The target is an insect (Neoptera) selenoprotein M, or possibly one domain of it, and the binder is a 113-residue nanobody. Every complex described here is a model, and every binding outcome a prediction drawn from such models.

Target sequence: MAFKNVIFITLLCTYVAAFTNEDIVSARIESCRGCSLNRLPEVKKFIVEDVPAYDRVEVKYISGAPPELILLGTADNELERLPLSQLNREQCNELLQSKGFPKKNKKSEF

Starting nanobody: DVQLVESGGGLVQPGGSLRLSCAASESVFNIFKIAWYRQGPGEQRELVAVIFRDGYIKYADSVKGRFTISRDNAKNMVYLLMSNLRPEDTAVYYCNRSPNGPWGQGTQVTVSS

Predicted structure:
């Protein structure tokens, strides 16, 4: 389990993209709901337990889809698509926060 | 299922103002985002403005400084206040949670000199 891979992927995506974090308006997490996600317990915990604490991030369950973070512009246009399968729960949260999405307290969220 | 219904369109002269309303079937505070879209004659539907649950707002470049999106949680309403209207703002206006539908009937705005 390589912590360096998360940092490398984050830096590569930031460096390669023709956009800045200012262009990112919202994000979508795409994933299957069932068996393949169940084999990624850290990512499942992130999606089920952590994602609700973020503003402007929503989950879309798609049969057969691997877990991915999609960064969206103002018109819901896809700016970047980042795989989550190789990340642990902490790395998923760090990735999302590095893209400008602060994690909120559960008490302040409905 | 959340139902969103548009109203408030009409005929207006260039430079005029008009407020569109989007009525929601449930609390707008519980909806991830609500956006206004428009489709002019022979054109594809385009985003106009979006308001997210946390109050974050973005506008299309073509309407910045002229249009204001807002919401009233007590009335379950989202509004689009359109000022300094131009003929190119002529379109059917829709509110929706997604660019992918389903779409309501919309409300026609016609800006005519």
């Amino acid at each position: 389990m390589a912590f360096k891979n998360v940092i490398f992927i984050t830096l590569l995506c930031t460096y390669v993209a023709a956009f800045t974090n200012e262009d990112i308006v919202s994000a979508r997490i795409e994933s299957c709901r069932g068996c393949s996600l169940n084999r990624l317990p850290e990512v499942k915990k992130f999606i089920v337990e952590d994602v609700p604490a973020y503003d402007r991030v929503e989950v879309k369950y798609i049969s057969g889809a691997p877990p991915e973070l999609i960064l969206l512009g103002t018109a819901d246009n896809e700016l970047e698509r980042l795989p989550l399968s190789q990340l642990n729960r902490e790395q998923c949260n760090e990735l999302l926060q590095s893209k400008g999405f602060p994690k909120k307290n559960k008490k302040s969220e409905f | 299922d959340v139902q969103l219904v548009e109203s408030g369109g009409g005929l207006v002269q260039p430079g005029g103002s008009l407020r569109l309303s989007c009525a929601a079937s449930e609390s707008v505070f519980n909806i991830f985002k609500i956006a206004w879209y428009r489709q002019g004659p022979g054109e594809q539907r385009e985003l106009v403005a979006v308001i997210f649950r946390d109050g974050y707002i973005k506008y299309a470049d073509s309407v910045k400084g002229r249009f204001t999106i807002s919401r009233d949680n007590a009335k379950n309403m989202v509004y689009l206040l359109m000022s300094n209207l131009r003929p190119e703002d002529t379109a059917v206006y829709y509110c929706n949670r997604s660019p992918n539908g389903p779409w309501g009937q919309g409300t026609q705005v016609t800006v005519s000199s």

Numbering runs sequentially along each chain, with no antibody scheme. The site on the target combines strand residues Val25, Ser26, Val57 and Glu58 with the loop segments Asp55–Arg56 and Thr74–Asp76.

At the start, the binder's Phe32 (CDR1) lies against target Arg56, Val57 and Glu58, and its Phe52 (CDR2) against Val25, Ser26 and Arg56. Binder Lys33 forms a salt bridge with target Asp76, and framework Leu47 rests on Thr74 and Ala75. Each round is judged against the reference, the best design so far. Replacements are always in the binder.

## Round 1

The Pro99Tyr variant is predicted to lose much of its affinity for the target. Pro99, in CDR3, rests against target Asp76. With tyrosine there, the model finds no reliable pose, leaving no contacts to explain the loss. The starting design remains the reference.

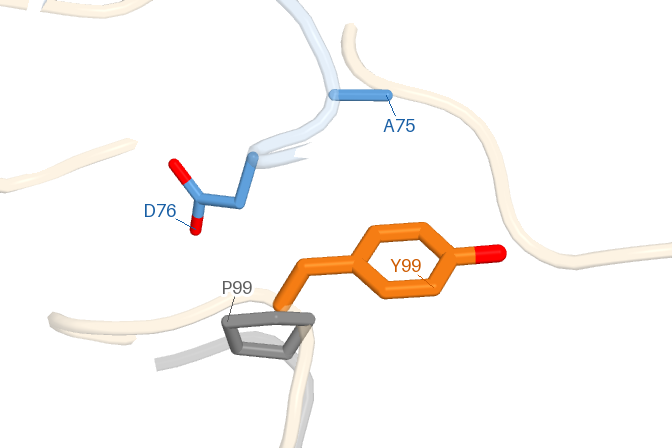
Pro99Tyr near target Ala75 and Asp76, with the old side chain gray, the new one orange and target residues blue. Here and below, any dashes link polar atoms that lie close in one sampled model; the discussion ignores those that don't recur across predictions.

## Round 2

In the Phe32Arg, Phe52Lys and Pro99Lys variant, predicted recognition of the target is far poorer than in the reference. No dependable pose emerges. Both phenylalanines lie against target Arg56, so positive charges may be unwelcome in their place, but no single replacement can be blamed.

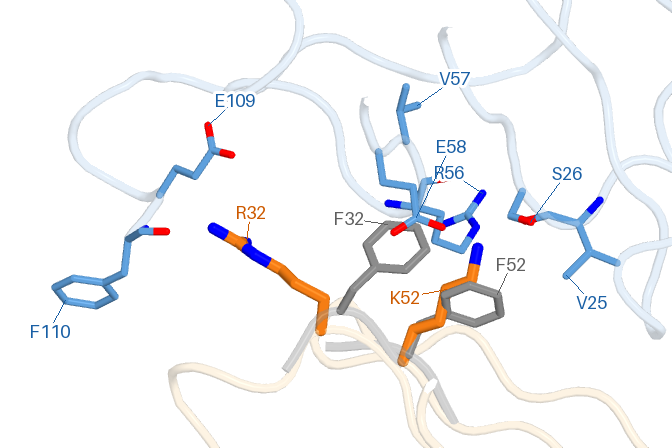
Phe32Arg and Phe52Lys, laid onto the earlier pose, near target Val25, Ser26 and Arg56–Glu58.

## Round 3

With Phe52Leu, Tyr59Asp and Pro99Leu, the binder's modelled hold is much looser. Leucine offers less surface than the ring covering target Val25, Ser26 and Arg56, while Tyr59 only grazes Thr74. The variant cannot be placed with confidence, and the cause stays open.

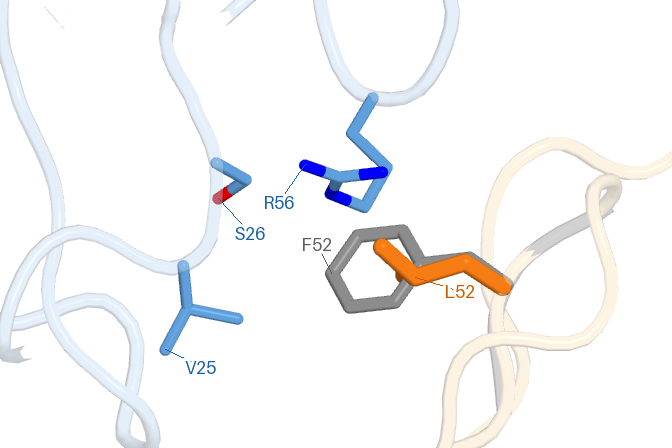
Phe52Leu, laid onto the earlier pose, with target Val25, Ser26 and Arg56.

## Round 4

In terms of predicted binding, Asp54Gly is an improvement over the reference. In CDR2, Asp54 pairs with target Arg56 but also presses against the like-charged Asp55. Glycine hardly touches Asp55, and relief of that repulsion plausibly outweighs the lost salt bridge. Binder Arg53 gains a hydrogen bond to the backbone of target Tyr54, while binder Tyr56 leaves Val25. This variant becomes the reference.

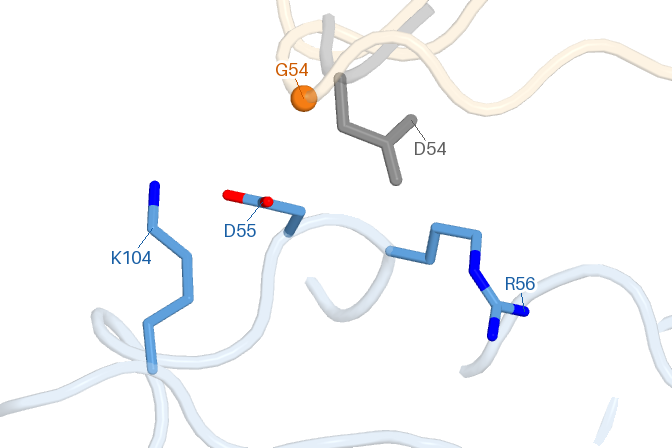
Asp54Gly with target Asp55, Arg56 and Lys104.

## Round 5

According to the prediction, Tyr56Arg makes the binder far worse at holding the target. The CDR2 tyrosine lies against the target's Arg56, so an arginine would probably meet a like charge, though no trustworthy pose is available to confirm it.

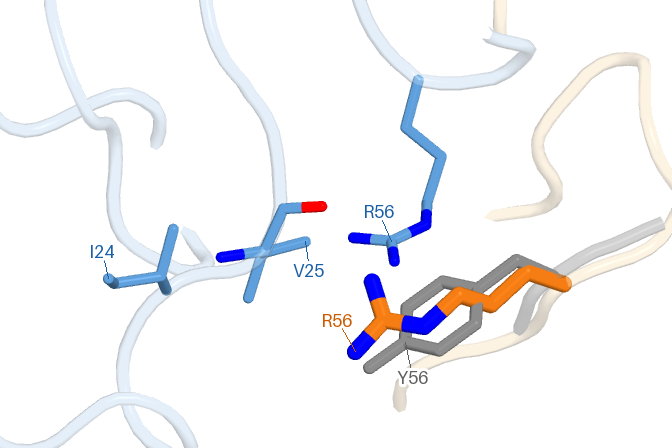
Tyr56Arg, laid onto the earlier pose, with target Ile24, Val25 and Arg56.

## Round 6

Given Tyr56Phe, the binder is expected to bind about as well as before. Either ring sits against target Arg56, suggesting that the hydroxyl adds little. The reference keeps tyrosine.

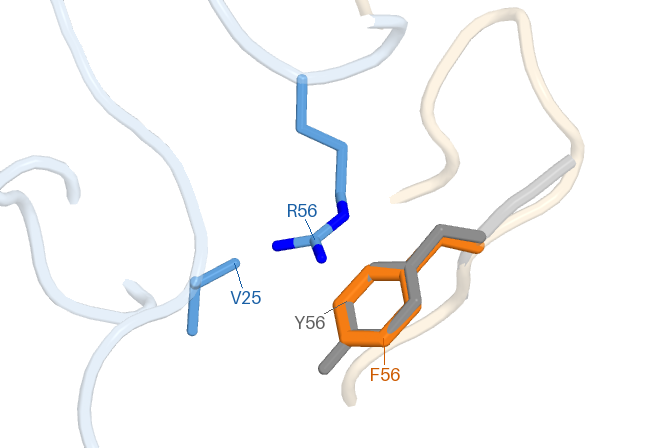
Tyr56Phe with target Val25 and Arg56.

## Round 7

The Pro99Tyr variant, now carrying Gly54, is predicted to gain affinity. Where proline meets only target Asp76, tyrosine also covers Ala75 and makes a backbone hydrogen bond to Asp76. The pose shifts, and binder residues 54 to 56 form backbone hydrogen bonds with target Asp55. Binder Arg53 loses its bond to target Tyr54, and binder Lys58 leaves Thr74.

Only Asp54Gly separates this variant from that of round 1, so the tyrosine's benefit appears to depend on CDR2, perhaps because the loop can now settle against Asp55. This is the new reference.

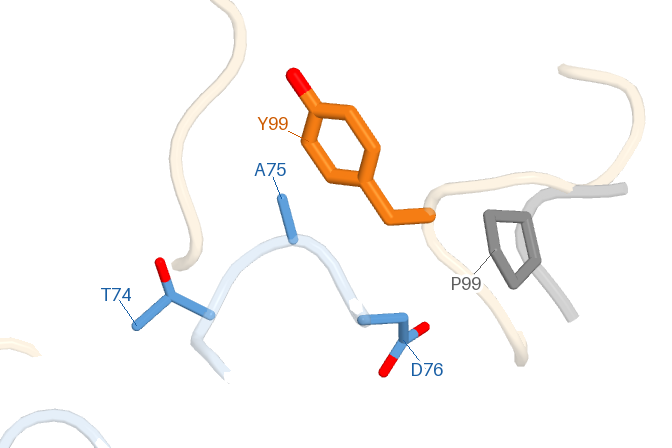
Pro99Tyr with target Thr74, Ala75 and Asp76.

## Round 8

In the Tyr56Trp, Ser98Thr and Tyr99Leu variant, computed recognition is much poorer. Trp56 still meets target Arg56, but it and binder Gly55 lose their backbone bonds to Asp55. Thr98 lacks serine's hydrogen bond to target Asp76, and Leu99 keeps its backbone bond but no longer covers that residue. Binder Lys58 also loses a salt bridge with target Glu22. These losses cannot be weighed separately.

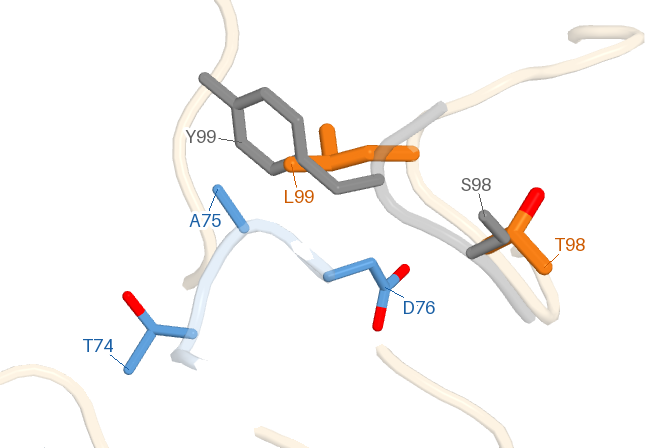
Tyr99Leu and Ser98Thr with target Thr74, Ala75 and Asp76.

## Round 9

With Gly54Phe, Tyr56Asp and Ser98Lys, the predicted hold is tighter. Phe54 keeps the backbone bond to target Asp55 and adds packing against it. Asp56 retains tyrosine's contacts and forms a salt bridge with target Lys104, despite lying near the like-charged Asp55. Binder Phe52 and Arg53 also engage Asp55.

There are costs: Lys98 gives up the hydrogen bond to target Asp76, and binder Lys58 loses target Glu22 and sits near the positive Arg56. The gain belongs to the combination, which becomes the reference.

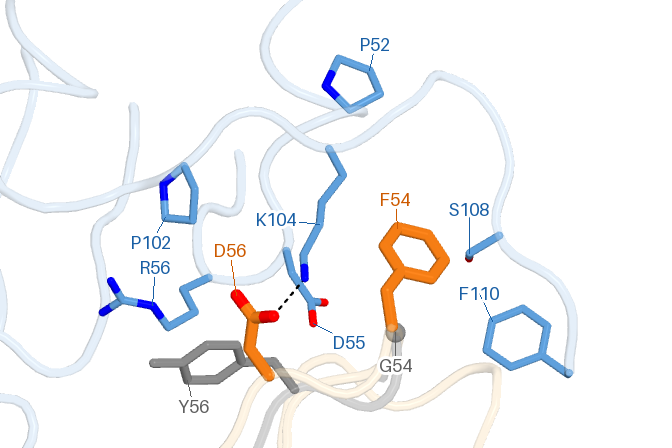
Tyr56Asp and Gly54Phe with target Asp55, Arg56, Pro102 and Lys104.

## Round 10

For predicted binding, Asp56Tyr is a step backward. Tyrosine keeps the backbone bond and the packing on target Asp55 and Arg56, but cannot form the salt bridge with Lys104. Binder Phe32 and Leu47 also lose touch with target Ser26 and Val25, respectively. This reversal isolates Asp56 as useful, probably through its charge pairing.

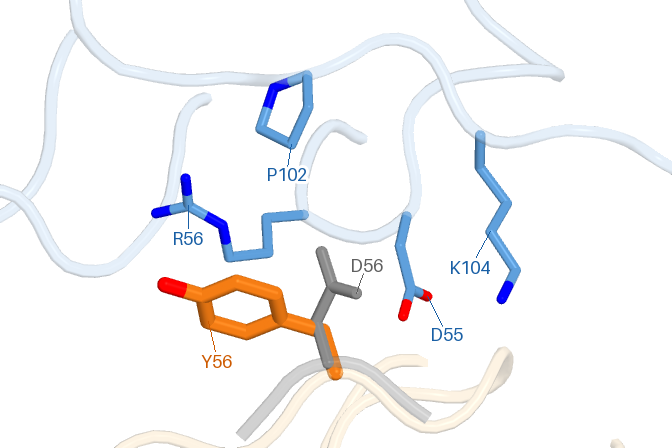
Asp56Tyr with target Asp55, Arg56, Pro102 and Lys104.

## Round 11

According to the prediction, Phe29Trp, Phe32Arg and Asp56Met make the binder much worse at holding the target. Neither residue at position 29 makes steady contact. Arg32 retains only target Glu58 from phenylalanine's broad footprint, and Met56 reaches Pro102 but forfeits the Lys104 salt bridge. Either loss could contribute.

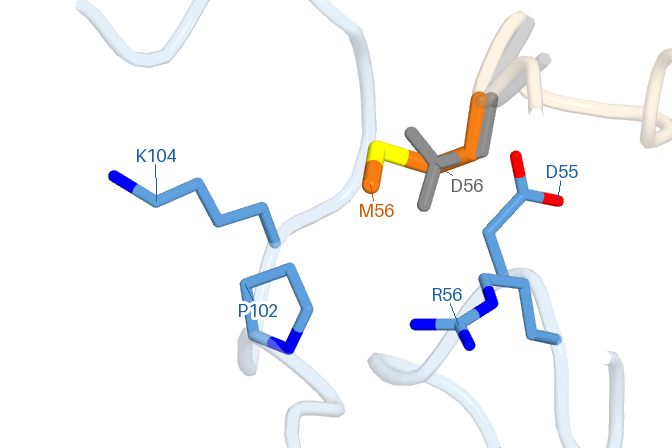
Asp56Met with target Asp55, Arg56, Pro102 and Lys104.

## Round 12

Given Tyr99Phe, the binder is expected to bind much the same. Phenylalanine reproduces the packing on target Ala75 and Asp76 and the backbone bond, so the hydroxyl seems dispensable. Tyrosine stays.

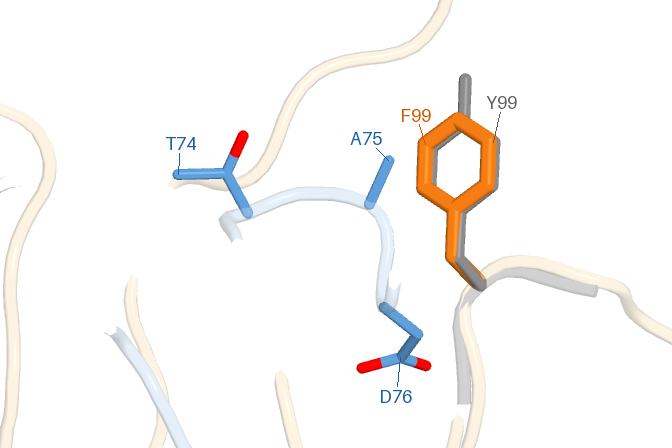
Tyr99Phe with target Thr74, Ala75 and Asp76.

## Round 13

The Tyr99Leu variant is predicted to lose affinity. Leucine preserves the backbone bond and the contact with target Ala75, but not the packing on Asp76. The ring's broad face therefore seems to matter beyond simple hydrophobicity.

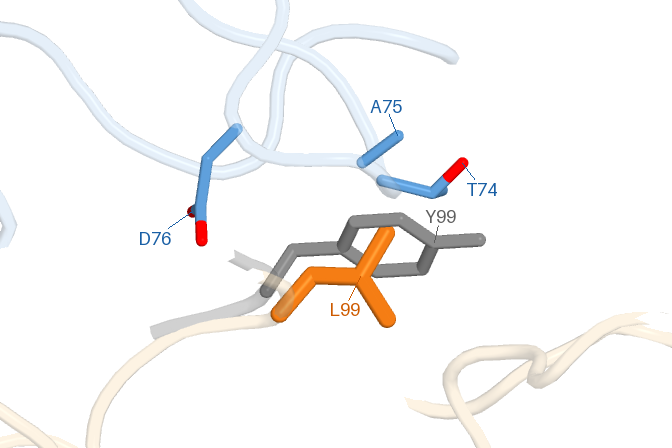
Tyr99Leu with target Thr74, Ala75 and Asp76.

## Round 14

In the Tyr99Pro variant, modelled recognition is far poorer. Proline touches target Ala75 and Asp76 but has no amide hydrogen to donate, which probably explains the missing backbone bond. Binder Leu47 and Lys58 also come away from target Val25.

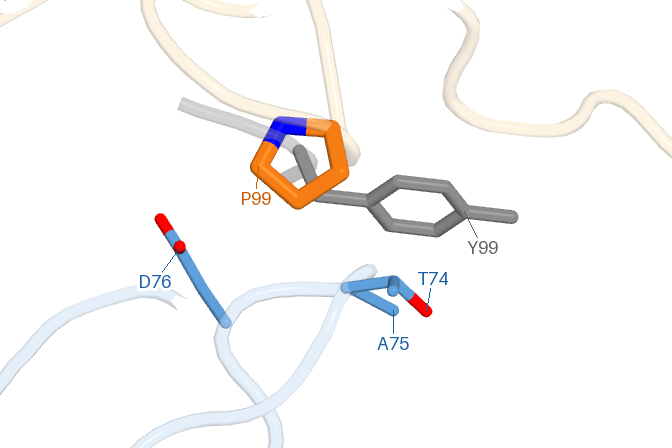
Tyr99Pro with target Thr74, Ala75 and Asp76.

## Round 15

With Phe29Ser, the predicted hold is neither appreciably tighter nor looser. Neither side chain at this CDR1 position contacts the target steadily, which fits the indifference. The reference is unchanged.

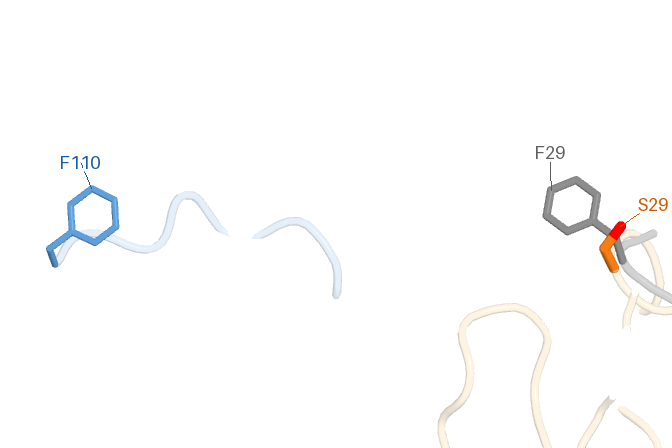
Phe29Ser with target Phe110.

## Round 16

In terms of predicted binding, the combination of Phe32Lys, Asp56Glu and Tyr99Asp is a large step backward. Lys32 merely brushes target Glu58. The longer Glu56 forms its salt bridge with target Arg56 instead of Lys104. Asp99 loses the ring's contacts and brings a like charge to target Asp76, whose salt bridge with binder Lys33 disappears. Each replacement may play a part.

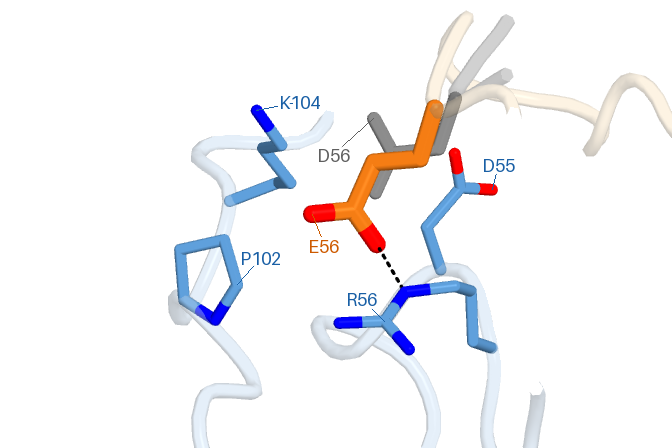
Asp56Glu with target Asp55, Arg56, Pro102 and Lys104.

## Round 17

According to the prediction, Phe54Met leaves the binder about equally good at holding the target. Methionine keeps the backbone bond and packing at target Asp55, and also reaches Tyr54 and Lys104 without evident benefit. A ring seems unnecessary here, though the reference retains it.

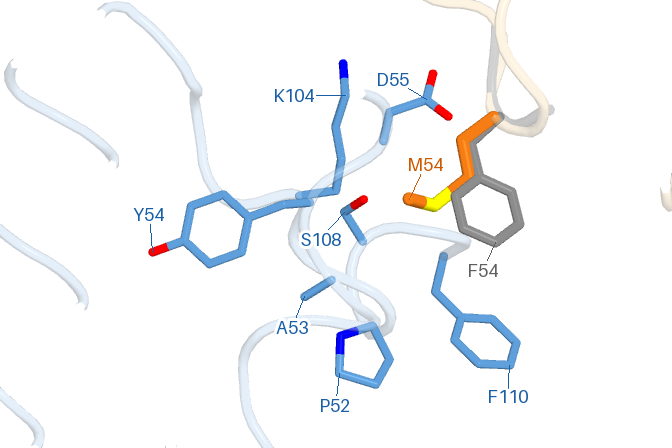
Phe54Met with target Tyr54, Asp55 and Lys104.

## What the predictions favor

The best design is that of round 9, which differs from the start by Asp54Phe, Tyr56Asp, Ser98Lys and Pro99Tyr. It is predicted to bind far better than the starting nanobody, and its interface is modelled with confidence.

Final sequence: DVQLVESGGGLVQPGGSLRLSCAASESVFNIFKIAWYRQGPGEQRELVAVIFRFGDIKYADSVKGRFTISRDNAKNMVYLLMSNLRPEDTAVYYCNRKYNGPWGQGTQVTVSS

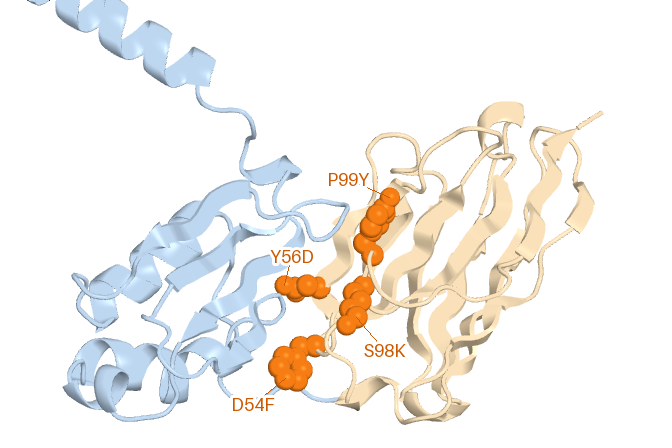
The final complex, with the target pale blue, the binder pale orange and side chains that differ from the start as orange spheres.

The predictions favor a CDR2 whose backbone, at binder positions 53 to 56, hydrogen-bonds to target Asp55. Position 54 does best uncharged: glycine improves on aspartate, and phenylalanine and methionine perform alike. At position 56, aspartate paired with target Lys104 outperforms tyrosine. Once Asp54 is gone, position 99 favors tyrosine or phenylalanine, covering target Ala75 and Asp76 with a backbone bond to the latter.

Binder Phe32 and Phe52 cover the target's strands and Arg56, and Lys33 pairs with Asp76. All three are worth keeping, although the rings are only replaced alongside other residues and Lys33 is never varied. Position 29 tolerates serine, and the value of Lys98 is unresolved.

The models argue against aspartate at 54, arginine at 56, and leucine or proline at 99. On the weaker evidence of combined replacements, they also disfavor positive charges at 32 or 52 and aspartate at 99.